User: A phenylalanine on one strand of my target, a zinc ribbon domain-containing protein from Clostridium, meets two helices of an 83-residue minibinder.

The target sequence: MNFRDELEKLELLLKAIPETDKKILDSFSNILKGFNDRLEEIEVNIETLQENVEFLNSDLSEIQDDLFEEVSLEDLEDFDEGFEEVTCSNCNKPIFIEKSALVNNEIIPCPFCGESIE

The starting binder: SPPPSIRLNQRLIREMAEEIVRRYRESPDKSRESYHRYEREFYRLLGELIEEQARLEGKSLTEREIARFVAAQILRTWMALAQ

Predicted structure:
């Protein structure tokens, strides 16, 4: 349903009404036209804001592409030979520790809670 | 399904490592315990950075996956600087 088409129909009906009733209905019609005009302004503003957001997102993406390197866990397979997974007994978080430090019984603090790991 | 990935600012990570290594080298305590305290500080900061980056990318990483990324960055940056 086109709102402007309904307004045109309302205006046509108002021509058929006696003059005294018409003053009241003309006032309502003018208010409705004002609402429609405001809604159209809001729609344009929304479209402009959407365009600005898309532009900002594109600029951000270009900046991120210039500063960042994609890193994948698939590319990390070789580190498993030098590191061992340990769960901290105090905070229960998984951490990776150099195997040489474990073999040498070095005192290693948990990075999260600070407690020493075996 | 593809393995998890994230975007990392390698220059920022190197600068973080350089600052912490500098503090270790300026420290009067050169014991292995001291070395590990500084390395674990870097470990923690990397974990926070990786968690934040995953959140910004709309990705959900497990704690184990985050720890794997951290260990890899320690191997890549910290080990070369702190030797």
């Amino acid at each position: 349903m086109n709102f402007r088409d309904e307004l045109e129909k309302l205006e046509l009906l108002l021509k058929a009404i006696p003059e005294t009733d018409k003053k009241i209905l003309d006032s309502f019609s003018n208010i409705l036209k004002g609402f429609n005009d405001r809604l159209e302004e809001i729609e344009v503003n929304i479209e402009t804001l959407q365009e600005n957001v898309e532009f900002l997102n594109s600029d951000l993406s270009e900046i991120q592409d210039d500063l960042f390197e994609e890193v994948s866990l698939e590319d990390l397979e070789d580190f498993d030979e030098g590191f061992e997974e340990v769960t901290c007994s105090n905070c229960n978080k998984p951490i990776f520790i150099e195997k040489s430090a474990l073999v040498n019984n070095e005192i290693i603090p948990c990075p999260f809670c600070g407690e020493s790991i075996e | 399904s593809p393995p998890p990935s994230i975007r990392l600012n390698q220059r920022l990570i190197r600068e973080m490592a350089e600052e912490i290594v500098r503090r270790y080298r300026e420290s009067p305590d050169k014991s292995r315990e001291s070395y590990h305290r500084y390395e674990r500080e870097f470990y923690r900061l990397l974990g926070e950075l990786i968690e934040e980056q995953a959140r910004l990318e709309g990705k959900s990483l497990t704690e184990r996956e985050i720890a794997r990324f951290v260990a890899a960055q320690i191997l890549r940056t910290w080990m070369a600087l702190a030797q």

How do they fit together?

Advisor: That residue is target Phe96, reached by binder helices 2 and 3. Helix 2 also covers a hydrophobic target loop from Ile107 to Phe112, while the binder's strand pairs with an acidic target strand around Val71. Every structure and binding outcome here comes from computation rather than experiment.

User: If p.Asn9Phe goes into the binder, is the predicted complex more or less stable?

Advisor: Far less stable. Binder Asn9, in the loop between the strand and helix 1, rests against target Phe68. With phenylalanine, the binder cannot be placed reliably, so there are no new contacts to interpret. This short connector may be poorly suited to a hydrophobic side chain. The starting design remains the current lead.

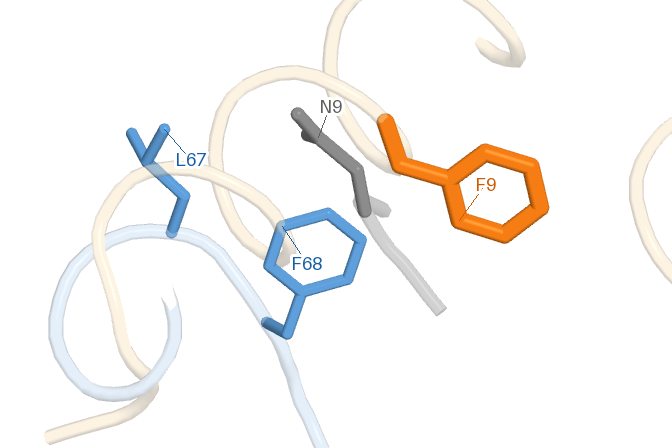
Here p.Asn9Phe is overlaid on the earlier pose, with the old side chain gray, the new one orange, and target Leu67 and Phe68 blue. Here and below, any dashes link polar atoms that lie close in one sampled model; the text goes by what most predictions agree on, which may be fewer bonds.

User: Is p.Tyr43Leu predicted to strengthen the binder's hold on the target?

Advisor: No, predicted binding gets weaker. On helix 2, binder Tyr43 contacts target Ile95, Pro111 and Phe112 and hydrogen-bonds to the Phe96 backbone. Leucine touches only target Pro109 and Pro111. Losing the ring's reach and the hydrogen bond probably outweighs new contacts elsewhere with target Ile107 and Lys93, so tyrosine stays.

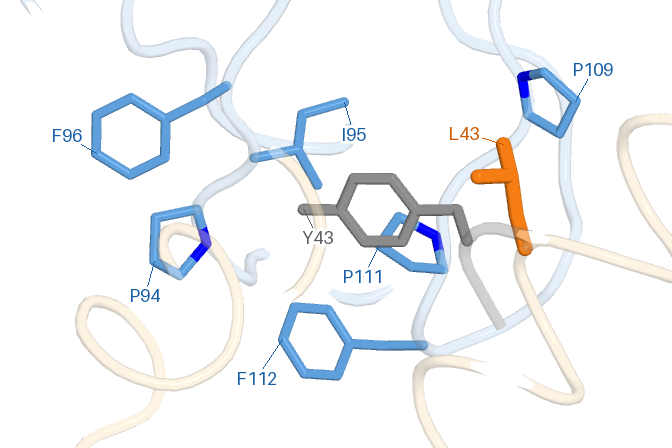
The p.Tyr43Leu site appears with target Ile95, Phe96, Pro109, Pro111 and Phe112.

User: Can you tell me whether p.Asn9Val improves or worsens modelled binding?

Advisor: It worsens it greatly. The binder loop's contact with target Phe68 again gives way to a complex with no dependable arrangement. Valine is much smaller than phenylalanine, so bulk alone is an unlikely cause. The turn may need polarity or a backbone shape that asparagine adopts more easily.

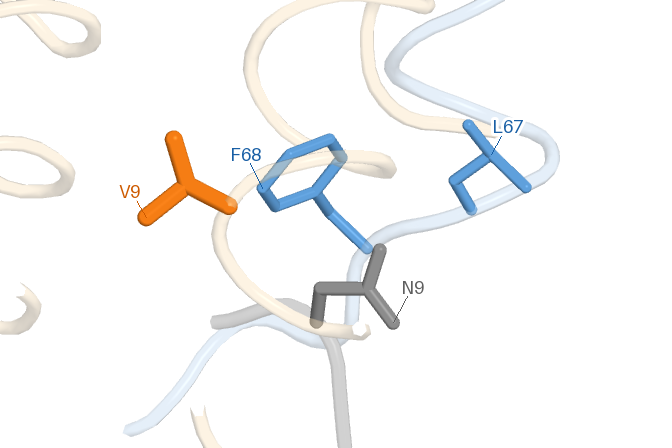
The p.Asn9Val design is overlaid on the earlier pose beside target Leu67 and Phe68.

User: With p.Asn9Ser, is the complex expected to be more or less stable?

Advisor: About equally stable. Serine keeps the contact with target Phe68, and helix 3 picks up contacts with target Phe79 and Phe83 without evident benefit. This fits a preference for small polar residues in the turn. The current lead keeps asparagine.

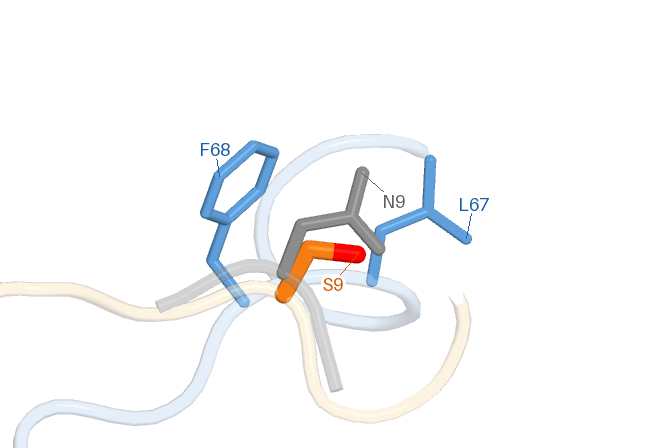
Target Leu67 and Phe68 are drawn beside p.Asn9Ser.

User: Does p.Ala67Gly strengthen the modelled hold on the target?

Advisor: Yes, it strengthens predicted binding. Binder Ala67, on helix 3, presses against target Phe96, whereas glycine only grazes it. Meanwhile, binder Tyr43 gains contact with that phenylalanine, and binder Ile74 and Met79 reach target Phe83. Removing the methyl group may let both helices settle more snugly. This design becomes the current lead.

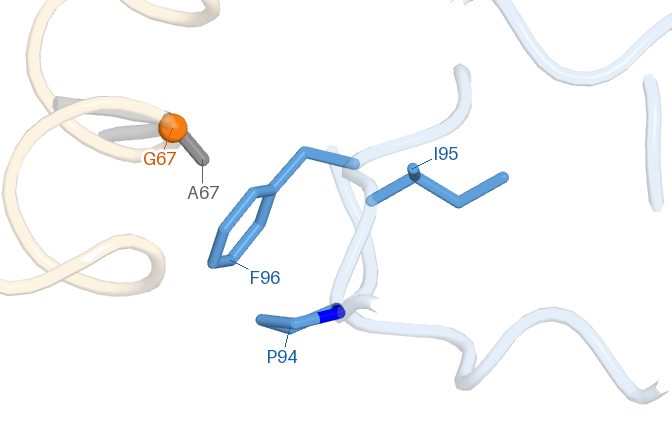
The p.Ala67Gly site is shown with target Pro94, Ile95 and Phe96.

User: Does p.Gly47Tyr improve or worsen predicted binding?

Advisor: It improves it. Binder Gly47, on helix 2, has no consistent target contact, but tyrosine reaches target Phe112. Its ring plausibly helps by covering more of the hydrophobic loop. A salt bridge also appears between binder Glu63 and target Lys93. The mutation joins p.Ala67Gly in the current lead.

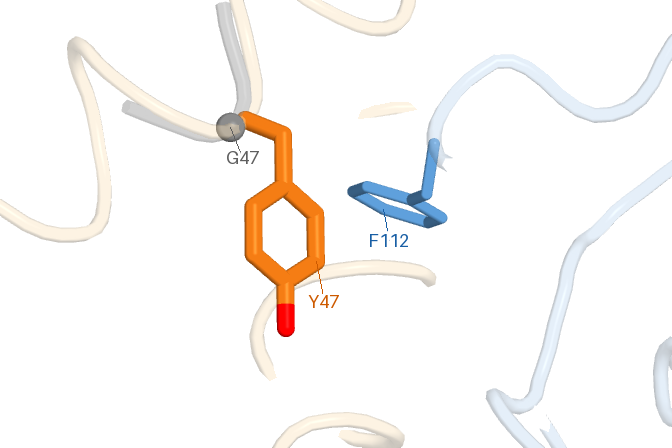
Target Phe112 is drawn with p.Gly47Tyr.

User: If p.Arg7Asn goes in, is the computed complex more or less stable?

Advisor: About as stable as the current lead, which keeps arginine. Both side chains lie against target Phe68 and Glu70 from the binder's strand, suggesting that positive charge adds little here.

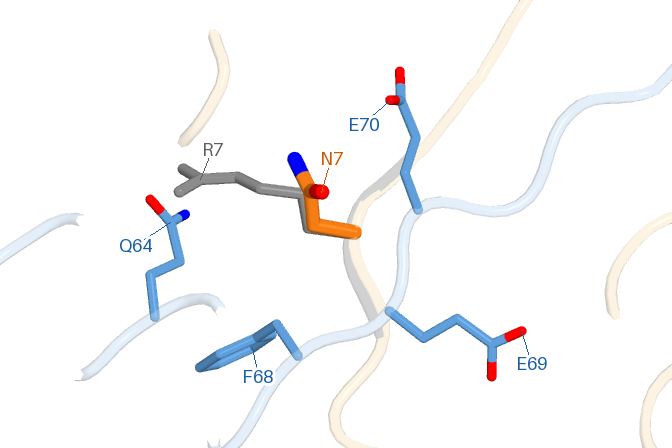
The view of p.Arg7Asn includes target Gln64, Phe68, Glu69 and Glu70.

User: Is p.Arg37Pro expected to tighten the binder's grip?

Advisor: No, modelled binding weakens, and arginine stays. Either residue only brushes target Pro109, but binder Glu33 loses target Ile107, and binder Met79 loses target Glu98. Proline lacks the backbone hydrogen that helices use for bonding, so it may distort helix 2 and shift other contacts.

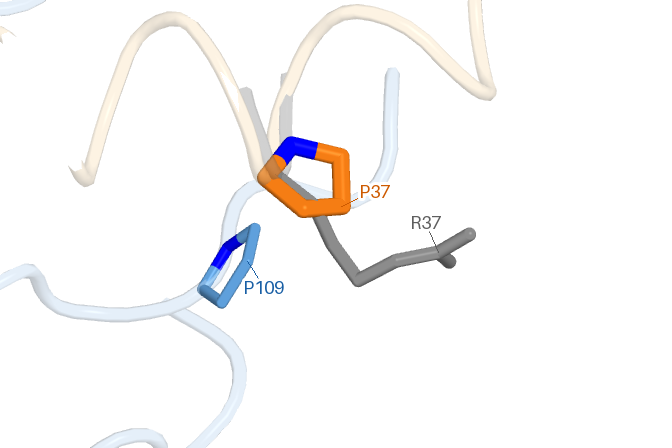
The p.Arg37Pro site appears beside target Pro109.

User: Can you tell me whether p.Ile6Val improves or worsens predicted binding?

Advisor: Neither; it looks neutral and is not kept. This binder strand position makes a backbone hydrogen bond with target Val71 either way. Both residues are beta-branched and suit strands, which probably explains the tolerance.

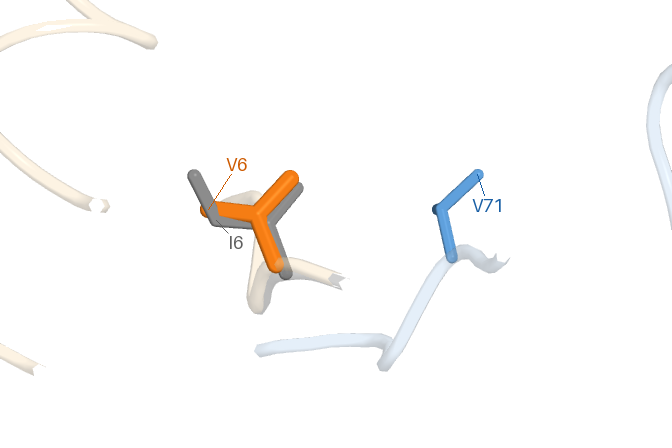
Target Val71 is shown alongside p.Ile6Val.

User: Would p.Ser5Arg make the modelled complex more or less stable?

Advisor: About equally stable, so serine stays. On the binder's strand, Ser5 hydrogen-bonds to target Glu70, while arginine forms a salt bridge with it. Both also touch target Ser72. Exchanging one polar interaction for another seems to be an even trade.

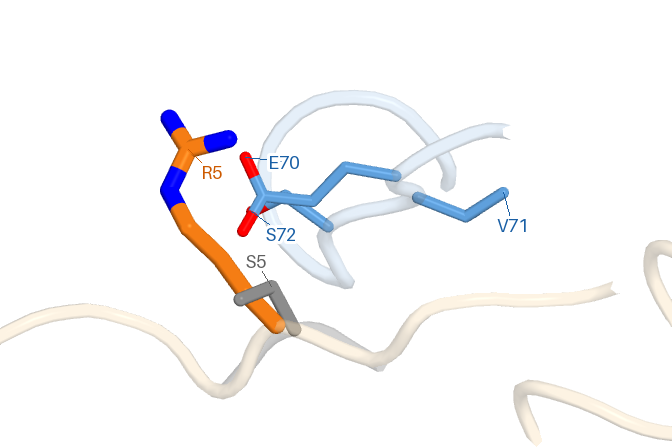
The view of p.Ser5Arg includes target Glu70, Val71 and Ser72.

User: Does p.Gln10Lys strengthen the predicted hold?

Advisor: No, predicted binding stays roughly where it is. At the start of helix 1, binder Gln10 touches target Glu69; lysine instead meets target Leu67 and forms a backbone hydrogen bond with it. Target Glu70 gains a salt bridge with binder Lys59, but loses binder Arg7 and sits near the like-charged binder Glu57. These changes may cancel, and the current lead is unchanged.

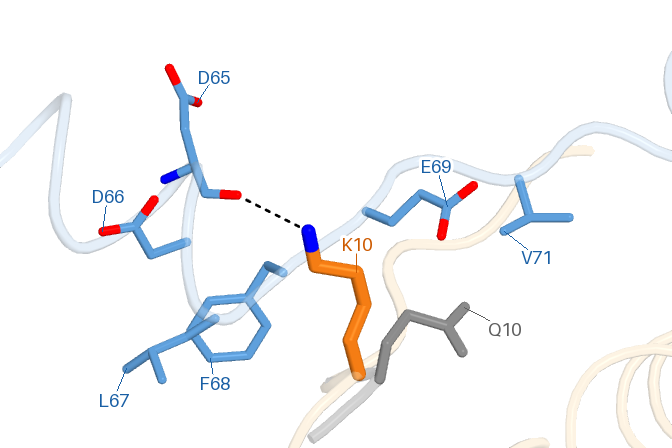
The p.Gln10Lys site is shown with target residues including Leu67, Phe68 and Glu69.

User: Is p.Phe69Val expected to improve or worsen binding?

Advisor: Neither; the prediction is neutral. From helix 3, binder Phe69 spans target Val71, Ser72, Leu73 and Leu76, while valine reaches only Leu73. The contacts do not explain why that loss costs so little. Phenylalanine stays.

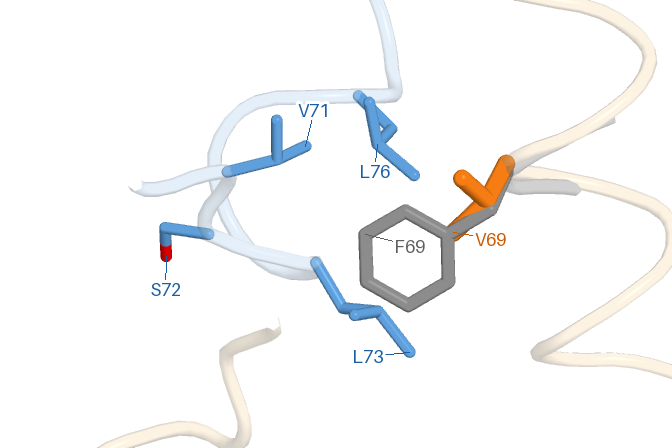
Target Val71, Ser72, Leu73 and Leu76 are drawn around p.Phe69Val.

User: If p.Arg40Met goes into the binder, is the predicted complex more or less stable?

Advisor: More stable. Binder Arg40, on helix 2, hydrogen-bonds to the target's Phe96 backbone and lies against its Ile108, Pro109 and Pro111. Methionine gives up the bond, keeps that packing and adds target Ile97, although binder Tyr43 stops packing against target Phe96. A flexible, uncharged chain probably suits these hydrophobic surroundings better. The current lead takes on this mutation.

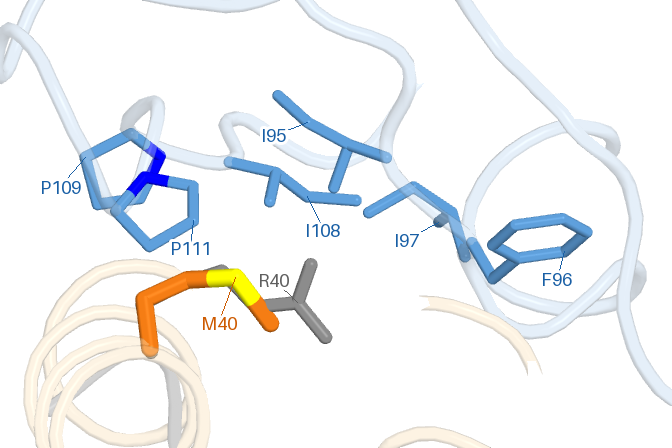
The p.Arg40Met site appears with target Phe96, Ile97, Ile108, Pro109 and Pro111.

User: Does p.Ala72Gly strengthen modelled binding?

Advisor: No, it stays about level, and alanine remains. Binder Ala72, on helix 3, sits against target Leu76, while glycine only skims target Leu76 and Phe79. This methyl group appears neither essential nor obstructive.

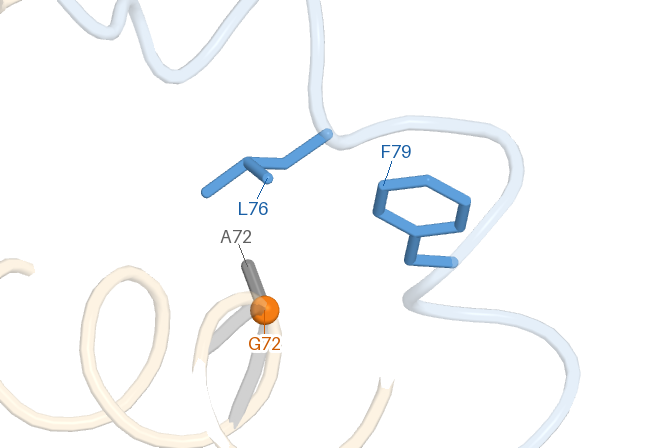
Target Leu76 and Phe79 are shown beside p.Ala72Gly.

User: Can you tell me whether p.Gln10Val improves or worsens computed binding?

Advisor: Neither; it looks neutral and is set aside. Valine touches target Glu69 just as glutamine does. Together with the lysine result, this suggests that the start of binder helix 1 accepts varied chemistry.

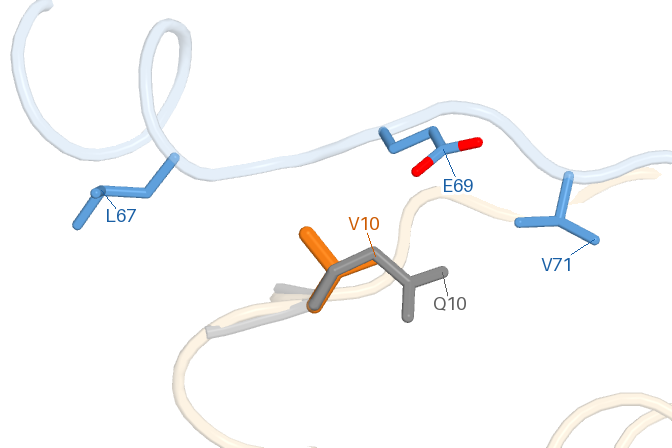
The view of p.Gln10Val includes target Leu67, Glu69 and Val71.

User: With p.Leu75Phe, is the modelled complex more or less stable?

Advisor: About equally stable. Binder Leu75, on helix 3, contacts target Phe79 and Phe83, whereas phenylalanine contacts only the latter. An extra ring seems to offer no advantage on this aromatic patch, so leucine stays.

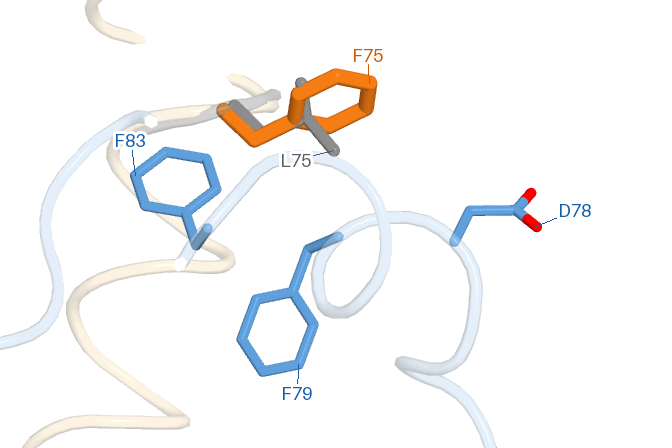
The p.Leu75Phe site is drawn with target Asp78, Phe79 and Phe83.

User: Is p.Arg44Ile predicted to strengthen the binder's hold?

Advisor: No, predicted binding hardly moves, and arginine stays. On helix 2, binder Arg44 rests on target Pro111 and hydrogen-bonds to the backbone there and at Phe112. Isoleucine packs against both without those bonds, while binder Met40 loses target Ile97. The added hydrophobic contact may roughly offset the losses.

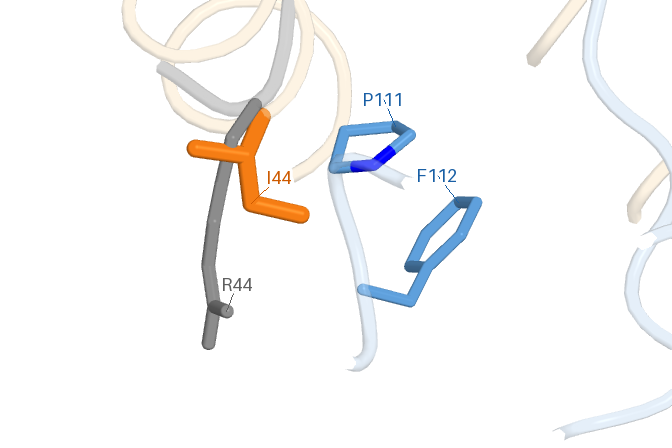
Target Pro111 and Phe112 appear beside p.Arg44Ile.

User: Which design comes out best overall?

Advisor: The one carrying p.Arg40Met + p.Gly47Tyr + p.Ala67Gly. It is predicted to bind far better than the start, with a confidently modelled interface.

Its sequence: SPPPSIRLNQRLIREMAEEIVRRYRESPDKSRESYHRYEMEFYRLLYELIEEQARLEGKSLTEREIGRFVAAQILRTWMALAQ

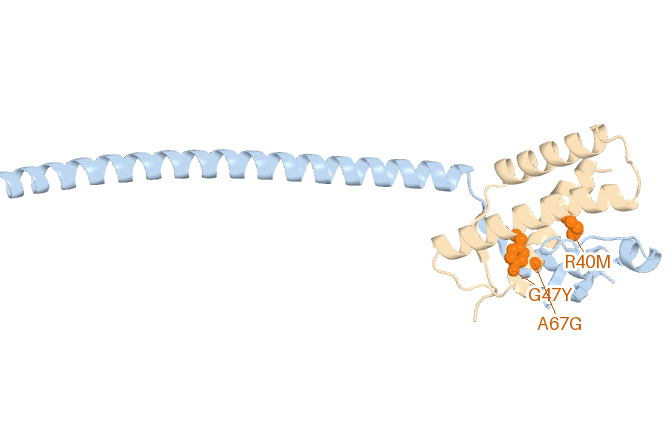
The whole complex shows the target in pale blue and the binder in pale orange, with orange spheres marking p.Arg40Met + p.Gly47Tyr + p.Ala67Gly.

User: What does this target want from a binder?

Advisor: The predictions favor hydrophobic coverage of the target's Ile108 to Phe112 loop, using methionine at binder position 40 and tyrosines at 43 and 47, with Tyr43 also bonding to the target's Phe96 backbone. On helix 3, they favor glycine at 67, apparently to leave room for target Phe96. Binder Ala71, Ile74, Leu75 and Met79 cover the patch formed by target Phe79 and Phe83, while binder Arg64 and Arg68 pair with target Glu85 and Asp80.

The binder's strand holds its modelled place through backbone hydrogen bonds and tolerates the substitutions tried, but the following turn favors a small polar residue, asparagine or serine, at position 9. The predictions argue against phenylalanine or valine in that turn, leucine at binder position 43, and proline at 37 within helix 2.